# A minibinder for a Burkholderiales abasic site processing protein

Target sequence: MCNRYETPDELAVQRYWQVGRQDATAPWPRGVFPRAPGPFIRRAREAAGYERELVVGQWGLIPWFAKEAKLKYPTNNARSEELEQKASYKEPWKRGQRCIIPAATFDEPNWETGHNVWWRFRRTDGDPWGLAGLWNTWTDKATGEVLESYTMLTINADEHPLMRRMHKPDPKASADHPDKRSVIPLDPSDFDRWLEGTPAQARALLRLAPVEVFDAGPASD

Starting binder: MSEWARSYLGMAIAYLRLAREVARSPMAGTREGQALRAAYMRRSARSLSDAIDWIEDHPDGSDDPDR

The binder has two helices and a tail loop. Its first helix lies against a proline-rich target stretch from Pro27 to Pro37. The second faces target Arg35, Lys70 and Glu145, and the tail reaches target Trp111, Asn116, Trp118 and His167.

All structures and binding effects here are computed from models, not measured. Each step makes a replacement in the incumbent, the best binder so far.

## The helical face

Binder Ala14, in the first helix, has no stable target contact. Imagine Ala14→Val: how would affinity compare with the incumbent's?

Result: Predicted affinity is far lower, and the complex cannot be modelled confidently. Branched valine may crowd the binder's fold or destabilize the helix.

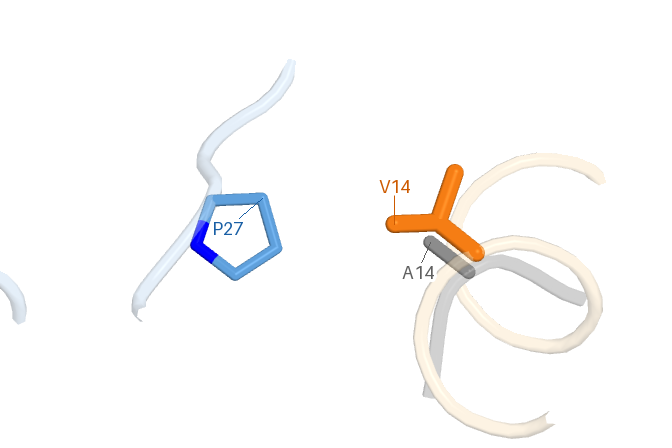
Ala14→Val near target Pro27, with the old side chain gray, the new one orange and target residues blue. Throughout, dashed lines are the polar contacts of just the one model drawn; the text follows the consensus of the predictions, so the two can differ.

Binder Tyr40, in the second helix, hydrogen-bonds to target Thr25. How does predicted affinity change with Tyr40→Thr?

Result: It falls. Threonine makes no lasting contact, probably because its hydroxyl cannot reach as far, and binder Asp50 stops packing against target Arg35.

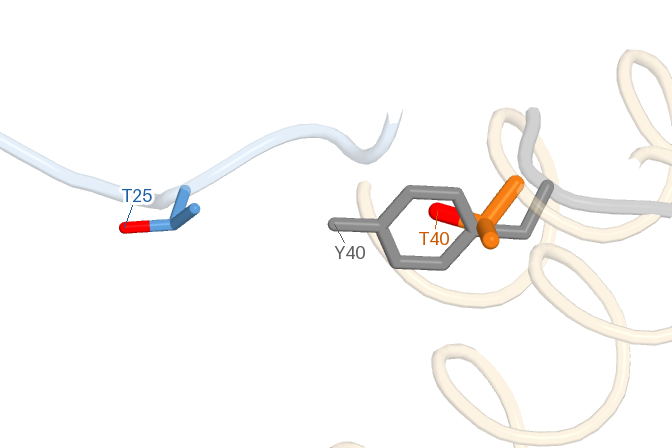
Tyr40→Thr beside target Thr25.

Binder Tyr8, in the first helix, rests on target Phe33 and hydrogen-bonds to the Pro34 backbone. True or false: Tyr8→Leu leaves binding about equal?

Result: False; predicted binding improves, and Leu8 joins the incumbent. It has no consistent target contact here, so the contacts do not explain the gain.

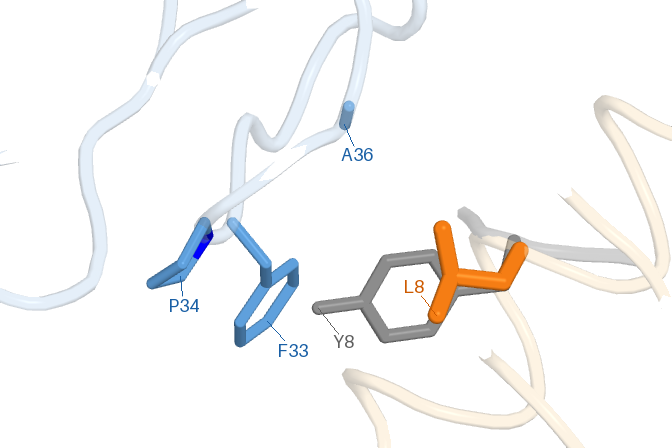
Tyr8→Leu near target Phe33, Pro34 and Ala36.

## The tail loop

Binder Asp66 packs against target Trp111, His167 and Lys168, hydrogen-bonding to His167 and the Lys168 backbone. How would an Asp66→Gln variant compare?

Result: Its predicted affinity is much lower, with no reliable placement on the target. This spot may need a short, negatively charged hydrogen-bond acceptor.

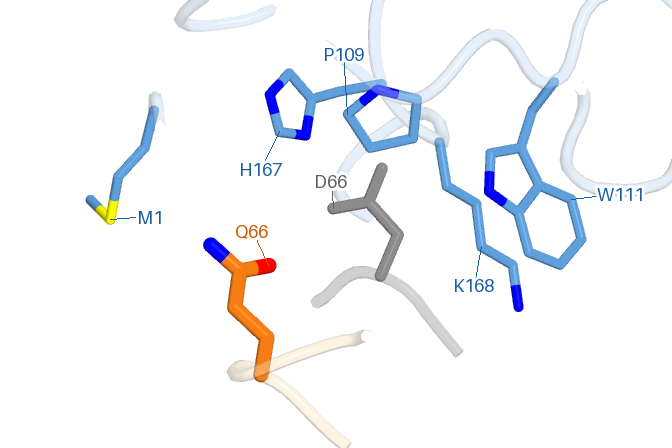
Asp66→Gln, laid onto the earlier design's pose, near target Trp111, His167 and Lys168.

In the incumbent, binder Asp63 only grazes target Arg4, Phe33 and Trp118. What does Asp63→Leu do to predicted affinity?

Result: It falls sharply, and the binding arrangement becomes uncertain. Aspartate may help shape the loop in a way a hydrophobic residue cannot.

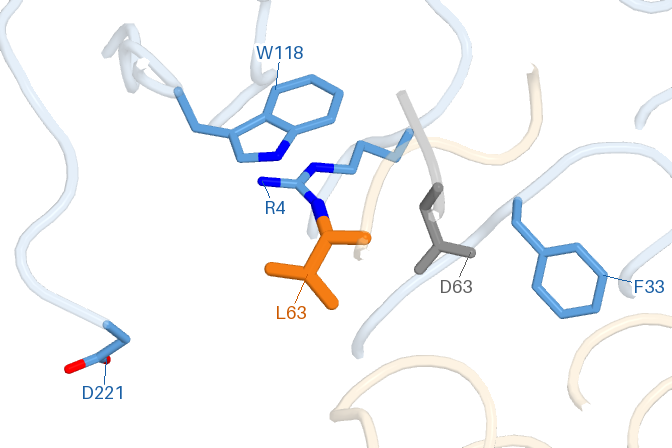
Asp63→Leu near target Arg4, Phe33 and Trp118.

## The second helix

Binder Asp50 packs against target Arg35 and forms salt bridges with Arg35 and Lys70. True or false: Asp50→Phe binds about as well as the incumbent?

Result: False; it is predicted to bind far better, and Phe50 is kept. The ring lies against both target residues, plausibly covering their hydrocarbon stems and attracting their positive charges. Binder Leu8 now meets target Arg35, binder Arg46 meets target Ala69, and binder Ser49 hydrogen-bonds to target Lys70.

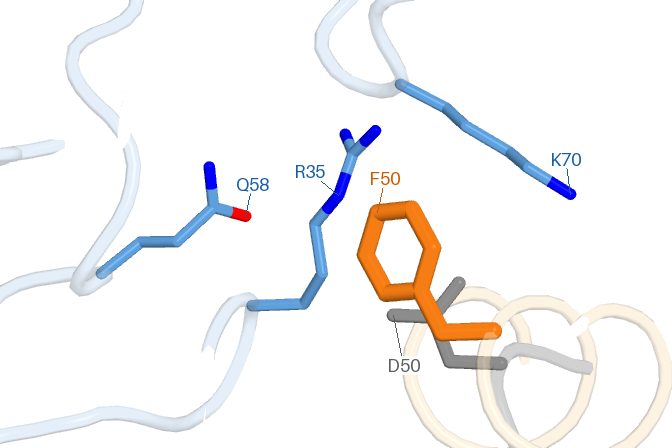
Asp50→Phe beside target Arg35 and Lys70.

Binder Ala39 sits against target Glu145. Imagine Ala39→Thr: where would affinity stand?

Result: Predicted affinity is roughly unchanged, so Ala39 stays. Threonine makes the same contact, suggesting room for a slightly larger residue.

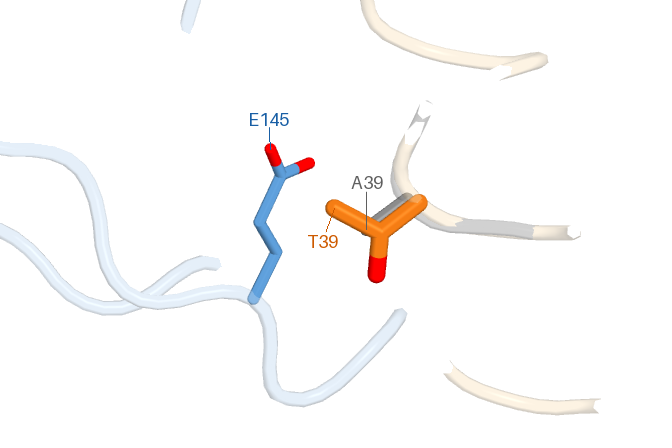
Ala39→Thr beside target Glu145.

Binder Arg43 forms a salt bridge with target Glu145. How does predicted affinity respond to Arg43→Asn?

Result: It drops steeply. Short, neutral asparagine only brushes target Glu145 and Leu147, and binder Ala39, Arg42 and Arg46 lose packing contacts. The salt bridge probably steadies this stretch of helix on the target.

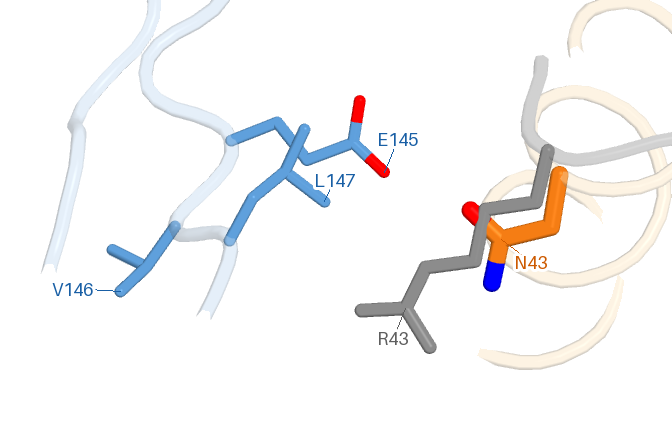
Arg43→Asn near target Glu145, Val146 and Leu147.

## The tail and the helix before it

With Phe50 in place, binder Asp66 still engages target Trp111, His167 and Lys168. True or false: Asp66→Gln now leaves binding about equal?

Result: False; predicted binding is worse, though less drastically than before. Gln66 holds no stable contact, and binder Asp64 loses its hydrogen bond to target Trp111, again suggesting that aspartate anchors the tail.

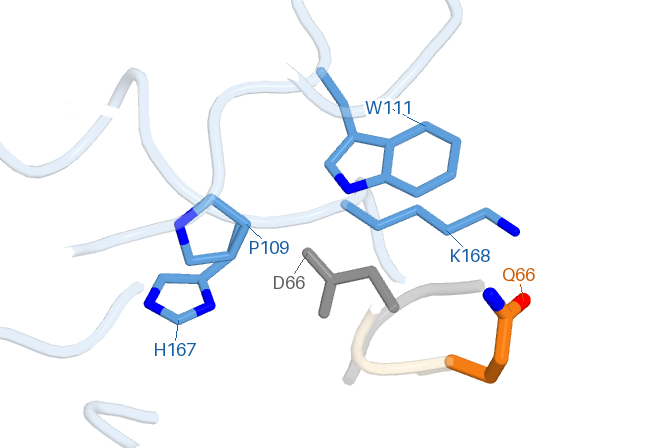
Asp66→Gln near target Trp111, His167 and Lys168.

Binder Phe50 lies against target Arg35 and Lys70. How would a variant differing only by Phe50→Trp compare?

Result: Predicted affinity is far lower, and no dependable model of the complex emerges. The larger double ring may not fit where phenylalanine does.

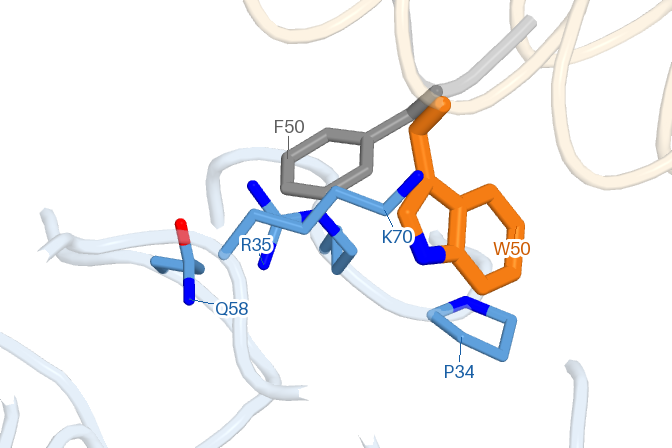
Phe50→Trp near target Pro34, Arg35, Gln58 and Lys70.

Binder Asp63 now makes only glancing contact with target Phe33 and Trp118. What change in predicted affinity follows Asp63→Tyr?

Result: It falls a long way. Tyrosine hydrogen-bonds to target Asn3 and packs against Trp118, but binder Asp64 loses its hydrogen bonds to target Trp111 and Asn116. As with leucine, a bulkier, uncharged residue may distort the loop.

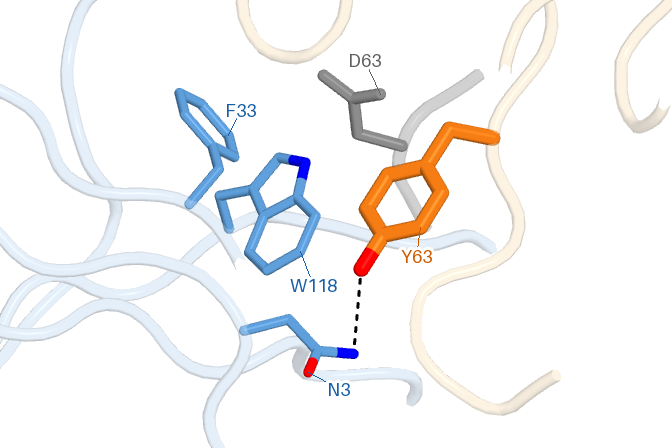
Asp63→Tyr near target Asn3, Phe33 and Trp118.

Binder Asp64 packs against and hydrogen-bonds to target Trp111 and Asn116. True or false: Asp64→Val binds about as well as the incumbent?

Result: False; it is predicted to bind worse. Valine touches target Asn116 and Trp118, but its side chain cannot hydrogen-bond. The tail seems to shift, as binder Pro65 leaves target Pro109 and Trp118, and binder Asp66 stops packing against Trp111.

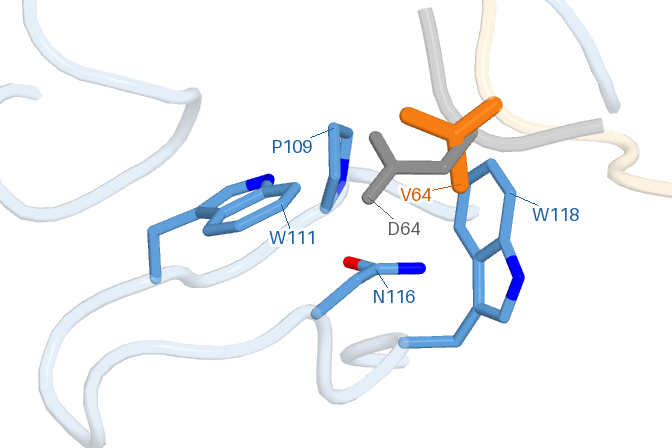
Asp64→Val near target Trp111, Asn116 and Trp118.

Binder Arg43 still pairs with target Glu145. Imagine Arg43→Gln: how would affinity compare?

Result: Predicted affinity is much lower. Glutamine just skims target Leu147, and binder Ala39 loses contact with Glu145. Both neutral amides fare poorly, pointing to a need for arginine's charge and reach.

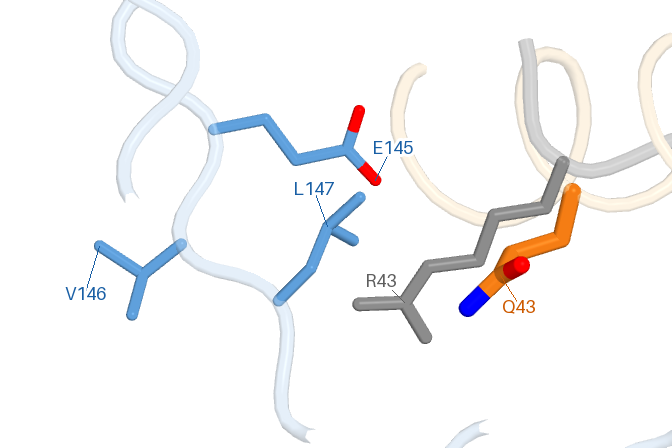
Arg43→Gln near target Glu145, Val146 and Leu147.

## The helix ends and the tail

Binder Trp4, early in the first helix, packs against target Phe33 and Pro34 and hydrogen-bonds to the Pro34 backbone. How does Trp4→Arg affect predicted affinity?

Result: It rises, and binder Arg4 is carried forward. Arginine loses the hydrogen bond but keeps the packing, presumably through its long stem. The contacts do not show why it beats tryptophan.

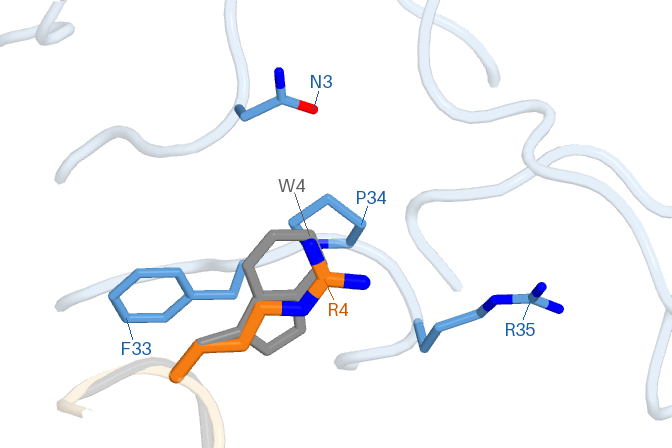
Trp4→Arg beside target Phe33 and Pro34.

Binder Trp54, in the second helix, has no persistent contact with the target. True or false: Trp54→Tyr leaves binding about equal?

Result: False; predicted binding weakens. Tyrosine also stays clear of the target, yet binder Asp64 loses its hydrogen bonds to target Trp111 and Asn116. Tryptophan may support the tail from within the binder.

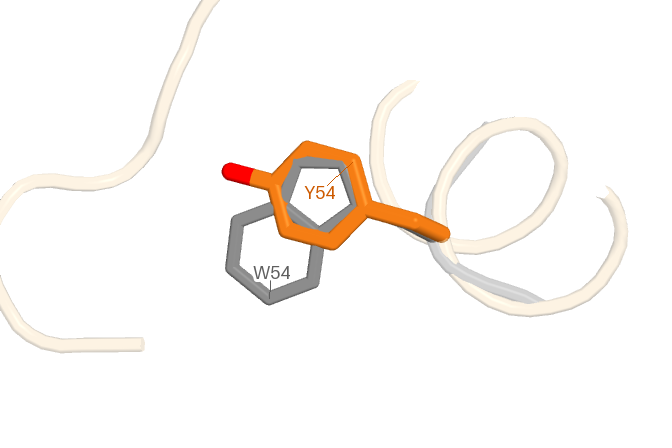
Trp54→Tyr, with no target residue close enough to draw.

Binder Arg4 rests on target Phe33 and Pro34. How would an Arg4→Ser variant compare with the incumbent?

Result: Its predicted affinity is lower. Serine keeps contact with Phe33 but seems too short to reach Pro34, which both tryptophan and arginine touch.

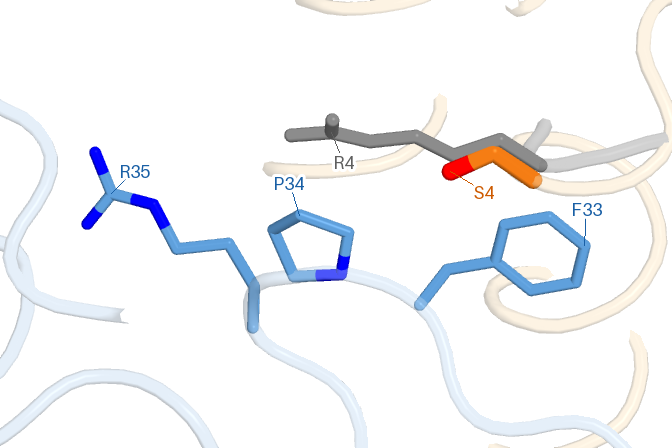
Arg4→Ser near target Phe33 and Pro34.

Binder Asp64 remains hydrogen-bonded to target Trp111 and Asn116. What happens to predicted affinity with Asp64→Asn?

Result: It falls. Asparagine hardly touches either residue, although binder Asp66 gains a hydrogen bond to Trp111. Since the shape is so similar, this result and valine's suggest that the carboxylate itself matters.

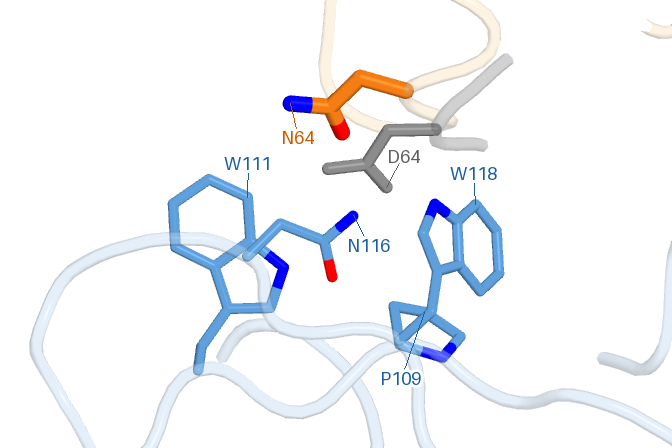
Asp64→Asn near target Trp111 and Asn116.

## The whole interface

The best design carries Trp4→Arg/Tyr8→Leu/Asp50→Phe. It is predicted to bind far better than the starting binder, and its interface is modelled with confidence.

Final binder: MSERARSLLGMAIAYLRLAREVARSPMAGTREGQALRAAYMRRSARSLSFAIDWIEDHPDGSDDPDR

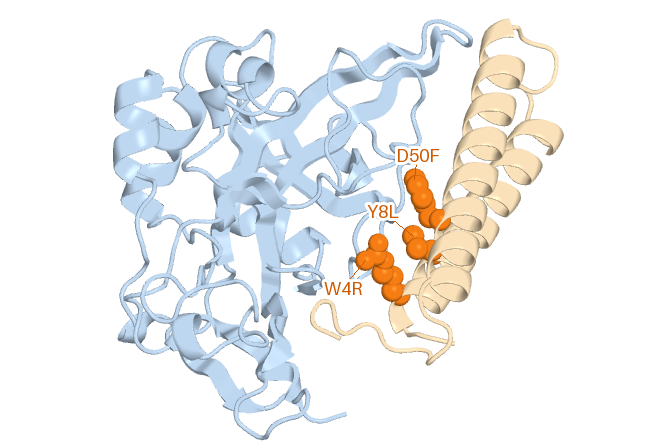
The final complex, with the target pale blue, the binder pale orange and the side chains that differ from the start as orange spheres.

On the first helix, the predictions favor a long side chain at position 4, with arginine the best tried, to span target Phe33 and Pro34. They also favor Leu8, which ends up against target Arg35 and Ala36. Binder Met11, Tyr15 and Leu18 cover target prolines, though no step tests them.

On the second helix, the predictions favor Phe50 against target Arg35 and Lys70, and Tyr40 reaching target Thr25. They call for a long, positive side chain at position 43, where arginine joins binder Arg42 and Arg46 around target Glu145. Position 39 accepts alanine or threonine.

In the tail, they favor short, acidic residues: Asp64 for target Trp111 and Asn116, and Asp66 for target His167 and the Lys168 backbone.

The predictions argue against neutral amides at binder positions 43, 64 and 66, valine at 64, shorter side chains at 4 and 40, and tryptophan at 50. They also favor keeping binder Ala14, Trp54 and Asp63, where every replacement tried lowers computed affinity even though these residues touch the target little or not at all.